Editing a nanobody against a bacterial response regulatory domain

The target is a bacterial response regulatory domain-containing protein.

Target sequence: MSRILVVEDNEGNLELIRVVLEMAGYEVIGASSADVGLLAARKAHPDLILMDMHLPGMDGYEATRIIKGDKELKHIPVIAVTAVTDRTDEERVRACGCEGFIAKPVDTRSLAAQIAEFLKLGGVEPS

Starting nanobody, numbered sequentially along the chain: DVQLVESGGGLVQPGGSLRLSCAASESIPDPFLDAWYRQGPGEQRELVAVILEGGRERYADSVKGRFTISRDNAKNMVYLLMSNLRPEDTAVYYCNRDNLEPWGQGTQVTVSS

This is the structural model for those sequences.
């Protein structure tokens, strides 16, 4: 059973994502800020992180750079959740180390399949 | 062009009950996820309740035990039964399907002493 960390400051958005992924058989850990998300990543060792890129305080780009600079976390695929609208936004997402992105608004019918694809393509072996 | 129309809101005393209704303009086969949201003045829209295919329900912590979502596929309706209402439940309530556009106009619920 794959474990997904979801970092999202909007409670409604977080709960919608949680419901959809739990229905698909994933374990979901929610974090309402990047700081809480980083702590949760260290404790729970998720198989994938969904990162809202527009968070108050530390944003998702900075949080991703921290993850990718950490020897114990860098193997975890980080998927950006954002309203990416042009080539510049996509370049920022990839430059910070994200393995992909999911556009807002999140499509509830396709979300679980998107996660499954990223898990197939994803991550450096943890050892 | 599926339109969602919310109704059933109104002014109610604390502790009271209301049933909100959501009518879709067309029959939609195999609904995946229907939800109720609410938005207070100057606040972000928050998820209140969901009903999934297969009939499973989930609720925001703030409304658990007080609100019940249900669906009547024969009538193409989604409902939110609200009981033991509190002033903090005051908001415009919206229904939505699959987190997709369009959103309806919503129905106002006001809980005041």
């Amino acid at each position: 059973m794959s474990r997904i960390l979801v970092v999202e400051d909007n409670e409604g958005n977080l709960e919608l994502i949680r419901v959809v992924l739990e229905m698909a058989g994933y374990e979901v850990i929610g974090a309402s800020s990047a700081d809480v998300g980083l702590l949760a990543a260290r404790k729970a060792h998720p198989d994938l992180i969904l990162m809202d890129m527009h968070l108050p305080g530390m944003d998702g780009y900075e949080a991703t750079r921290i993850i990718k600079g950490d020897k114990e976390l860098k193997h975890i695929p980080v998927i950006a959740v954002t309203a990416v609208t042009d080539r510049t936004d996509e370049e920022r997402v990839r430059a910070c180390g994200c393995e992909g992105f999911i556009a807002k608004p999140v499509d509830t019918r396709s979300l679980a399949a998107q996660i499954a694809e990223f898990l197939k393509l994803g991550g450096v072996e943890p050892s | 062009d599926v339109q969602l129309v919310e109704s059933g809101g109104g002014l109610v005393q604390p502790g009271g009950s209301l049933r909100l209704s959501c009518a879709a303009s067309e029959s939609i086969p195999d609904p995946f996820l229907d939800a109720w949201y609410r938005q207070g003045p100057g606040e972000q829209r928050e998820l209140v309740a969901v009903i999934l295919e297969g009939g499973r329900e989930r609720y925001a912590d703030s409304v658990k035990g007080r609100f019940t979502i249900s669906r009547d596929n024969a009538k193409n309706m989604v409902y939110l039964l609200m009981s033991n209402l509190r002033p903090e439940d005051t908001a415009v309530y919206y229904c939505n399907r699959d987190n997709l556009e369009p959103w309806g106009q919503g129905t106002q619920v006001t809980v005041s002493s």

However plausible they seem, all the structures and binding effects here are computed predictions, not measurements.

Round 1. What's the binding outcome of editing the binder's Leu33 to Arg, in CDR1? Prediction: a reduction. Leu33 rests against the target's Leu16, one oily side chain on another, whereas the Arg variant cannot be placed reliably on the target. A long, charged side chain probably suits this nonpolar spot poorly. The starting design remains the running best.

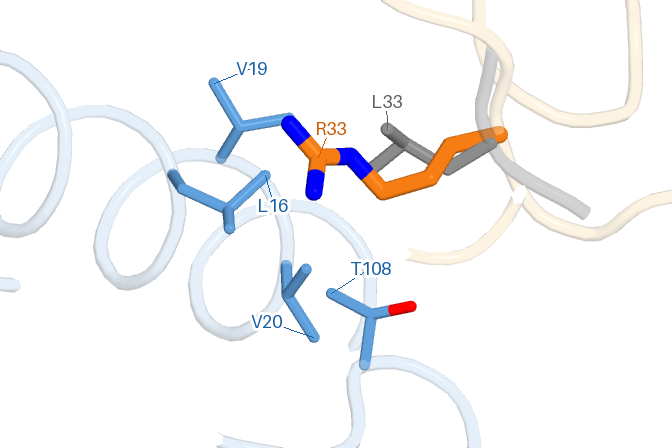
Leu33 to Arg, overlaid on the earlier design's pose near target Leu16, Val19, Val20 and Thr108, with the old side chain gray, the new one orange and target residues blue. Only one of the repeated predictions is pictured each time, with dashes for its possible hydrogen bonds; only those that persist from model to model count as bonds in the text.

Round 2. Would you say that Asp98 to Gln, in CDR3, pushes the binder's affinity up or down? Prediction: down. Asp98 lies against the target's Arg109 and forms a salt bridge with it. Gln is longer and neutral, so it cannot supply that charge pairing, which may be why the modelled binding arrangement becomes uncertain. Asp98 stays.

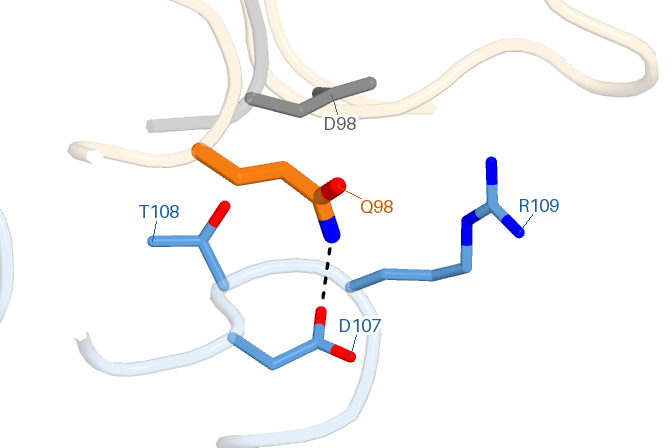
Asp98 to Gln, with target Asp107, Thr108 and Arg109.

Round 3. Does Arg56 to Glu, in CDR2, bring about stronger binding than that of the running best? Prediction: yes, much stronger binding results. Arg56 leans on the target's Met23, while Glu56 makes no consistent contact with the target. The edit shortens the side chain and reverses its charge, but the contacts do not explain the gain. The Glu56 design becomes the running best.

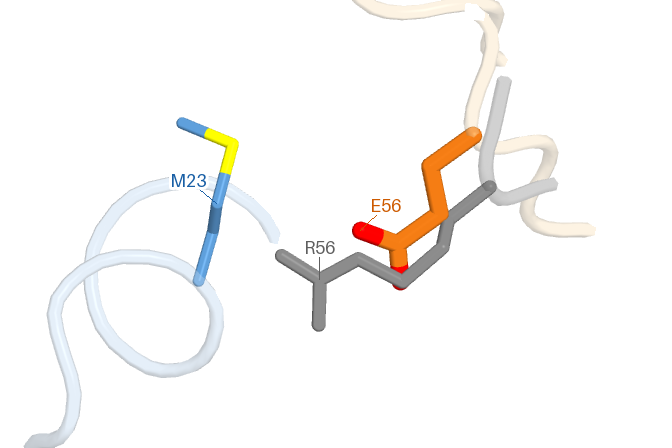
Arg56 to Glu, with target Met23.

Round 4. Following Phe32 to Tyr, in CDR1, how does the binder compare with the running best? Prediction: it binds far worse. In the running best, Phe32 touches the target's Met23, Thr108 and Arg109, spanning a helix and a loop. Tyr keeps the first two, but exchanges Arg109 for Val20. Elsewhere, the binder's Leu33 reaches Thr108, its Gln44 hydrogen-bonds to Asn10, and its Asp98 forms a backbone-to-backbone hydrogen bond with Thr108. The added hydroxyl may force the ring into a poorer position, and the extra contacts do not compensate. Phe32 stays.

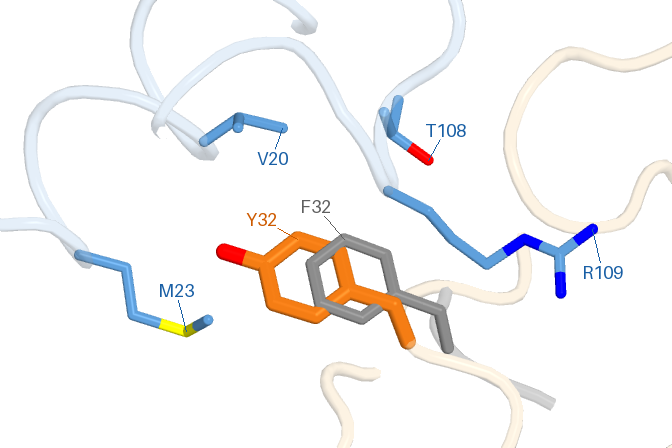
Phe32 to Tyr, with target Val20, Met23, Thr108 and Arg109.

Round 5. Does Asn99 to Arg, in CDR3, make the binder less effective at binding the target? Prediction: yes, much less effective. Asn99 sits against the target's Leu16 and hydrogen-bonds to the backbone of Val106. Arg gives up both and touches Pro105 instead. The binder's framework gains contacts, Tyr37 and Arg45 with Gly12 and Gln44 with Asp9, while its Arg58 leaves Val19. This suggests that the longer side chain does not fit and shifts the whole binder. Asn99 stays.

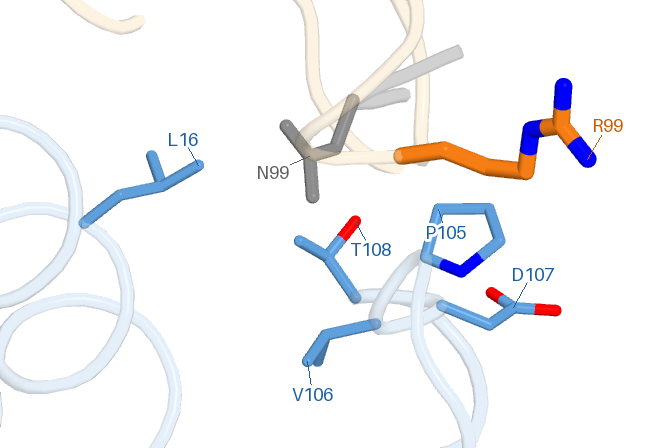
Asn99 to Arg, with target Leu16, Pro105, Val106, Asp107 and Thr108.

Round 6. Is Arg58 to Ile, in CDR2, affinity-enhancing, affinity-reducing or affinity-neutral? Prediction: strongly affinity-reducing. Arg58 lies along the target's Val19 and forms a salt bridge with Glu22. With Ile, no dependable model of the complex emerges. Ile is nonpolar enough for a valine neighbour, but presumably lacks the reach and charge to serve both partners. Arg58 stays.

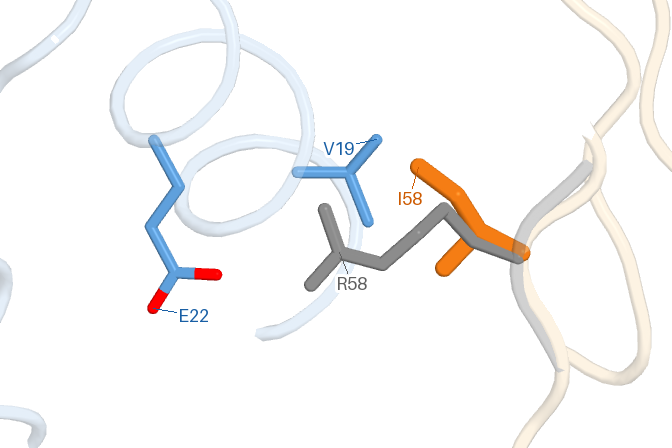
Arg58 to Ile, overlaid on the earlier design's pose, with target Val19 and Glu22.

Round 7. What happens to binding when Asp98, in CDR3, is edited to Glu? Prediction: a large reduction. Asp98 pairs with the target's Arg109 in the running best, and although Glu keeps the negative charge, the variant finds no convincing position on the target. Charge alone appears insufficient: one extra carbon may put the carboxylate in the wrong place. The edit is dropped.

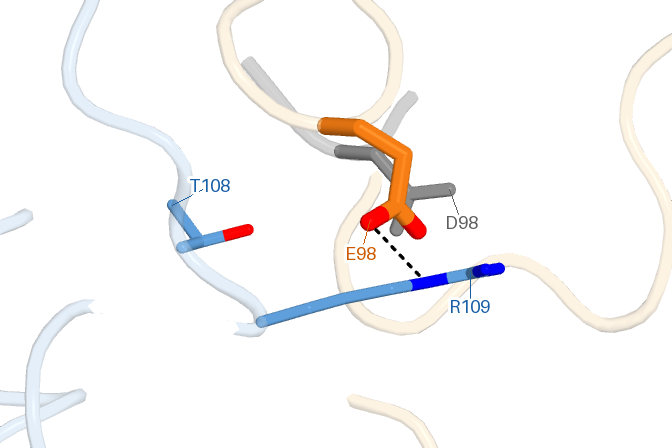
Asp98 to Glu, with target Thr108 and Arg109.

Round 8. In your opinion, does Asp98 to Ala send affinity up or down? Prediction: sharply down. Ala removes the carboxylate that meets the target's Arg109, and the binder's placement is again doubtful. Since Gln, Glu and Ala all fall short, this position seems to need both the short length and the polar, charged tip of Asp. The running best keeps it.

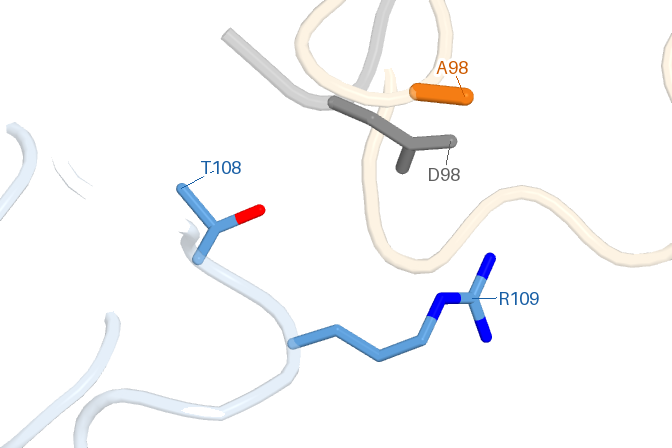
Asp98 to Ala, overlaid on the earlier design's pose, with target Thr108 and Arg109.

Round 9. Does Asn99 to Trp, in CDR3, give stronger binding than the running best? Prediction: no, binding weakens greatly. Where Asn touches the target's Leu16 and bonds to the Val106 backbone, Trp yields no trustworthy arrangement. Its double ring is probably too bulky for the space that a small amide occupies. Asn99 is retained.

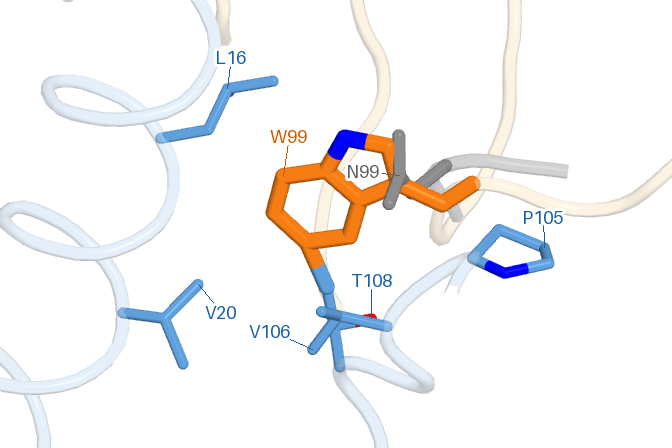
Asn99 to Trp, with target Leu16, Val20, Pro105, Val106 and Thr108.

Round 10. After Leu33 to Phe, in CDR1, how does the binder measure up to the running best? Prediction: it binds much worse. Phe is hydrophobic, like the Leu that meets the target's Leu16, yet the model cannot settle on how this variant sits. Taken with Arg in round 1, this suggests that size and shape matter here as well as oiliness. Leu33 stays.

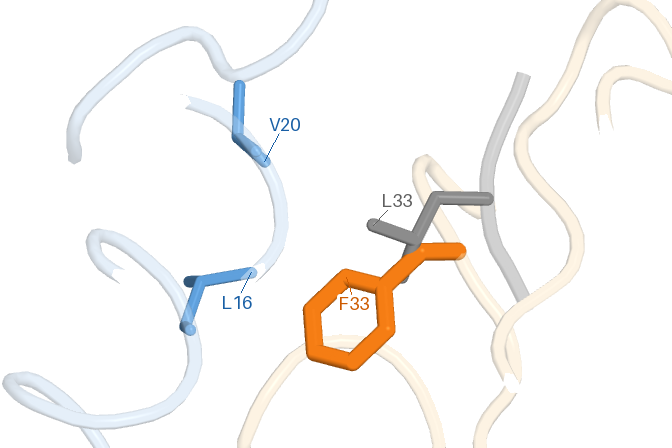
Leu33 to Phe, with target Leu16 and Val20.

Round 11. Does Phe32 to Leu, in CDR1, render the binder less effective? Prediction: yes, far less effective. The Phe ring reaches the target's Met23, Thr108 and Arg109, while the Leu variant has no well-defined place on the target. A smaller, branched side chain likely cannot cover the same area as a flat ring. The edit is set aside.

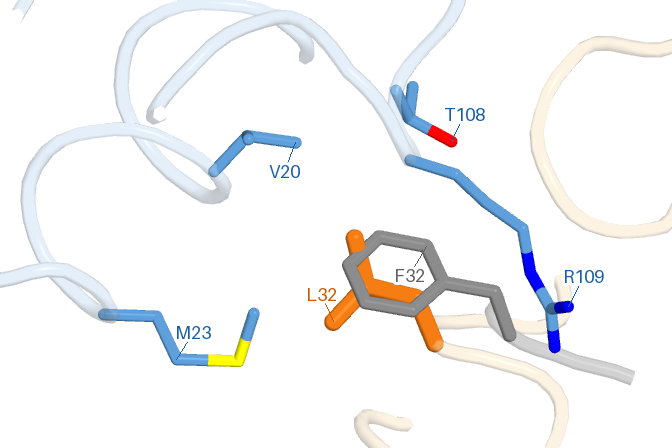
Phe32 to Leu, with target Val20, Met23, Thr108 and Arg109.

Round 12. How would you categorise Phe32 to His: affinity-enhancing, affinity-reducing or affinity-neutral? Prediction: strongly affinity-reducing. His holds none of Phe's contacts with the target's Met23, Thr108 and Arg109 steadily, and the salt bridge from the binder's Asp98 to Arg109 disappears too. With Tyr and Leu also failing, the site appears to want a ring that is both Phe-sized and wholly nonpolar. Phe32 remains.

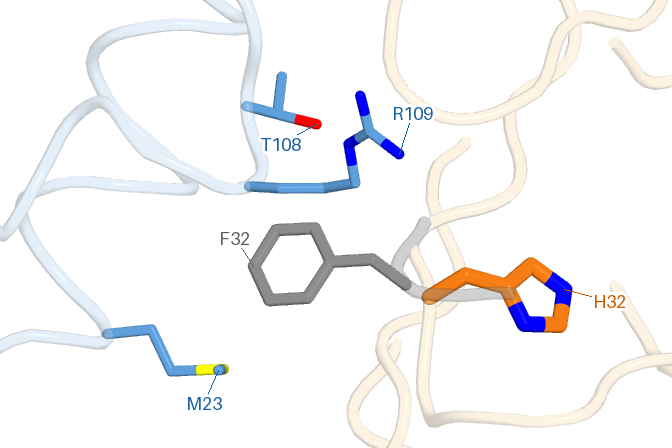
Phe32 to His, with target Met23, Thr108 and Arg109.

Round 13. What's the binding outcome of Leu52 to Ile, in CDR2? Prediction: no meaningful shift. Both isomers touch the target's Met23, so the branching seems to matter little. Around them, the binder's Leu33 gains Thr108, its Gln44 hydrogen-bonds to the Glu11 backbone, and its Glu56 meets Met23 as Phe32 leaves it. These adjustments bring no net benefit, and the running best keeps Leu52.

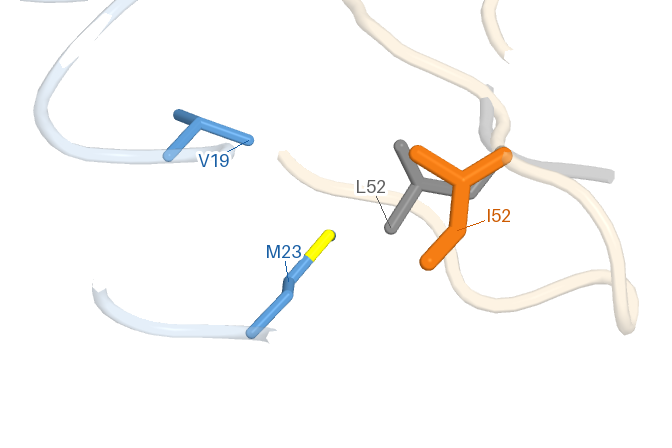
Leu52 to Ile, with target Val19 and Met23.

Round 14. Which way do you think Asn99 to Phe, in CDR3, moves affinity? Prediction: a long way down. Phe might suit the target's Leu16 chemically, but its side chain cannot hydrogen-bond to the Val106 backbone as Asn does, and the modelled complex is unreliable. Arg, Trp and Phe are all larger than Asn, so crowding and the loss of that bond are both possible causes. Asn99 stays.

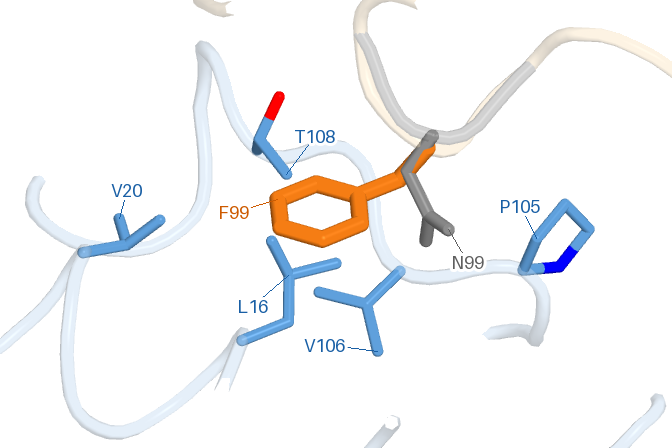
Asn99 to Phe, overlaid on the earlier design's pose, with target Leu16, Val20, Pro105, Val106 and Thr108.

Round 15. Does Arg58 to Asn, in CDR2, strengthen binding relative to the running best? Prediction: no, binding weakens considerably. Asn still touches the target's Val19, and the binder's Leu33 picks up Thr108, but the salt bridge to Glu22 is gone. As with Ile, a short, neutral side chain seems unable to replace Arg's length and charge. Arg58 is kept.

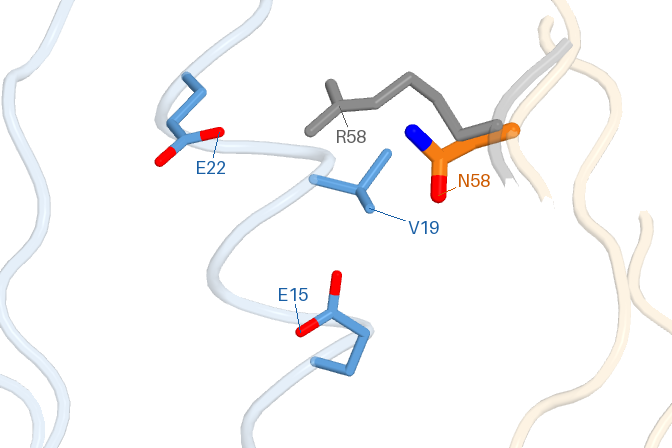
Arg58 to Asn, with target Glu15, Val19 and Glu22.

Round 16. Following Leu52 to Phe, in CDR2, how does the binder compare with the running best? Prediction: it binds far better. Leu touches only the target's Met23, whereas Phe covers Val19, Val20 and Met23, a nonpolar patch on one helix. The binder's Leu47 also reaches Val19, while its Phe32 leaves Met23 and its Arg58 loses the salt bridge to Glu22. Leu33 gains Thr108 and Gln44 bonds to the Glu11 backbone, but both did so in round 13 without net benefit, so broader hydrophobic coverage is the likelier cause. This design becomes the running best.

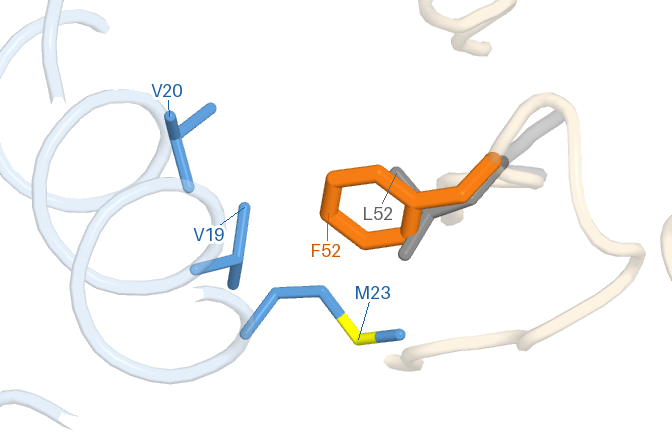
Leu52 to Phe, with target Val19, Val20 and Met23.

The overall best design carries Arg56 to Glu and Leu52 to Phe. It is predicted to bind far better than the starting nanobody, and its interface is modelled with confidence.

Final sequence: DVQLVESGGGLVQPGGSLRLSCAASESIPDPFLDAWYRQGPGEQRELVAVIFEGGEERYADSVKGRFTISRDNAKNMVYLLMSNLRPEDTAVYYCNRDNLEPWGQGTQVTVSS

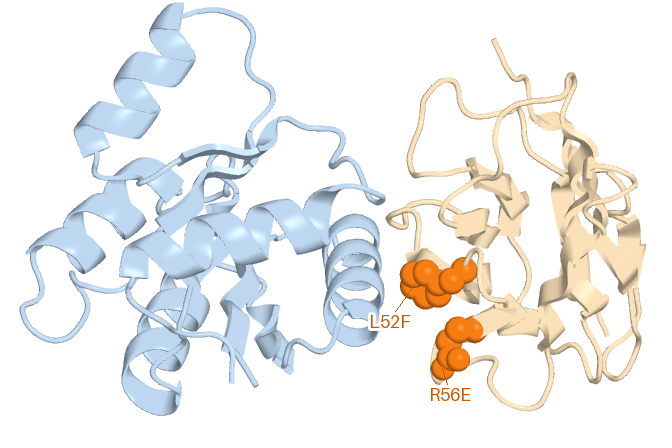
The whole final complex, with the target pale blue, the binder pale orange and the side chains that differ from the start as orange spheres.

What, then, does this target want from a binder? The predictions favor nonpolar cover for the helix bearing its Leu16, Val19, Val20 and Met23, supplied by Phe at binder position 52, Leu at 33 and the framework's Leu47. Against the target's loop, they favor Phe32 beside Thr108 and Arg109, and a compact Asn99 that bonds to the Val106 backbone while touching Leu16. The binder's Asp30 and Gln44 add hydrogen bonds to Arg109 and Glu11, though neither is tested by an edit.

Among the binder's charged residues, the predictions favor Glu over Arg at 56, which touches Met23 in the final model, for reasons that remain unclear. They also favor keeping Asp98 and Arg58, with a caveat: every replacement is tried before Phe52 arrives, and neither salt bridge features in the final interface. They disfavor larger side chains at 33 and 99, smaller or more polar ones at 32, short neutral ones at 58, and even the mild change of Asp to Glu at 98. Of the positions tried, only 52 rewards added bulk, where a ring can spread over the target's nonpolar helix face.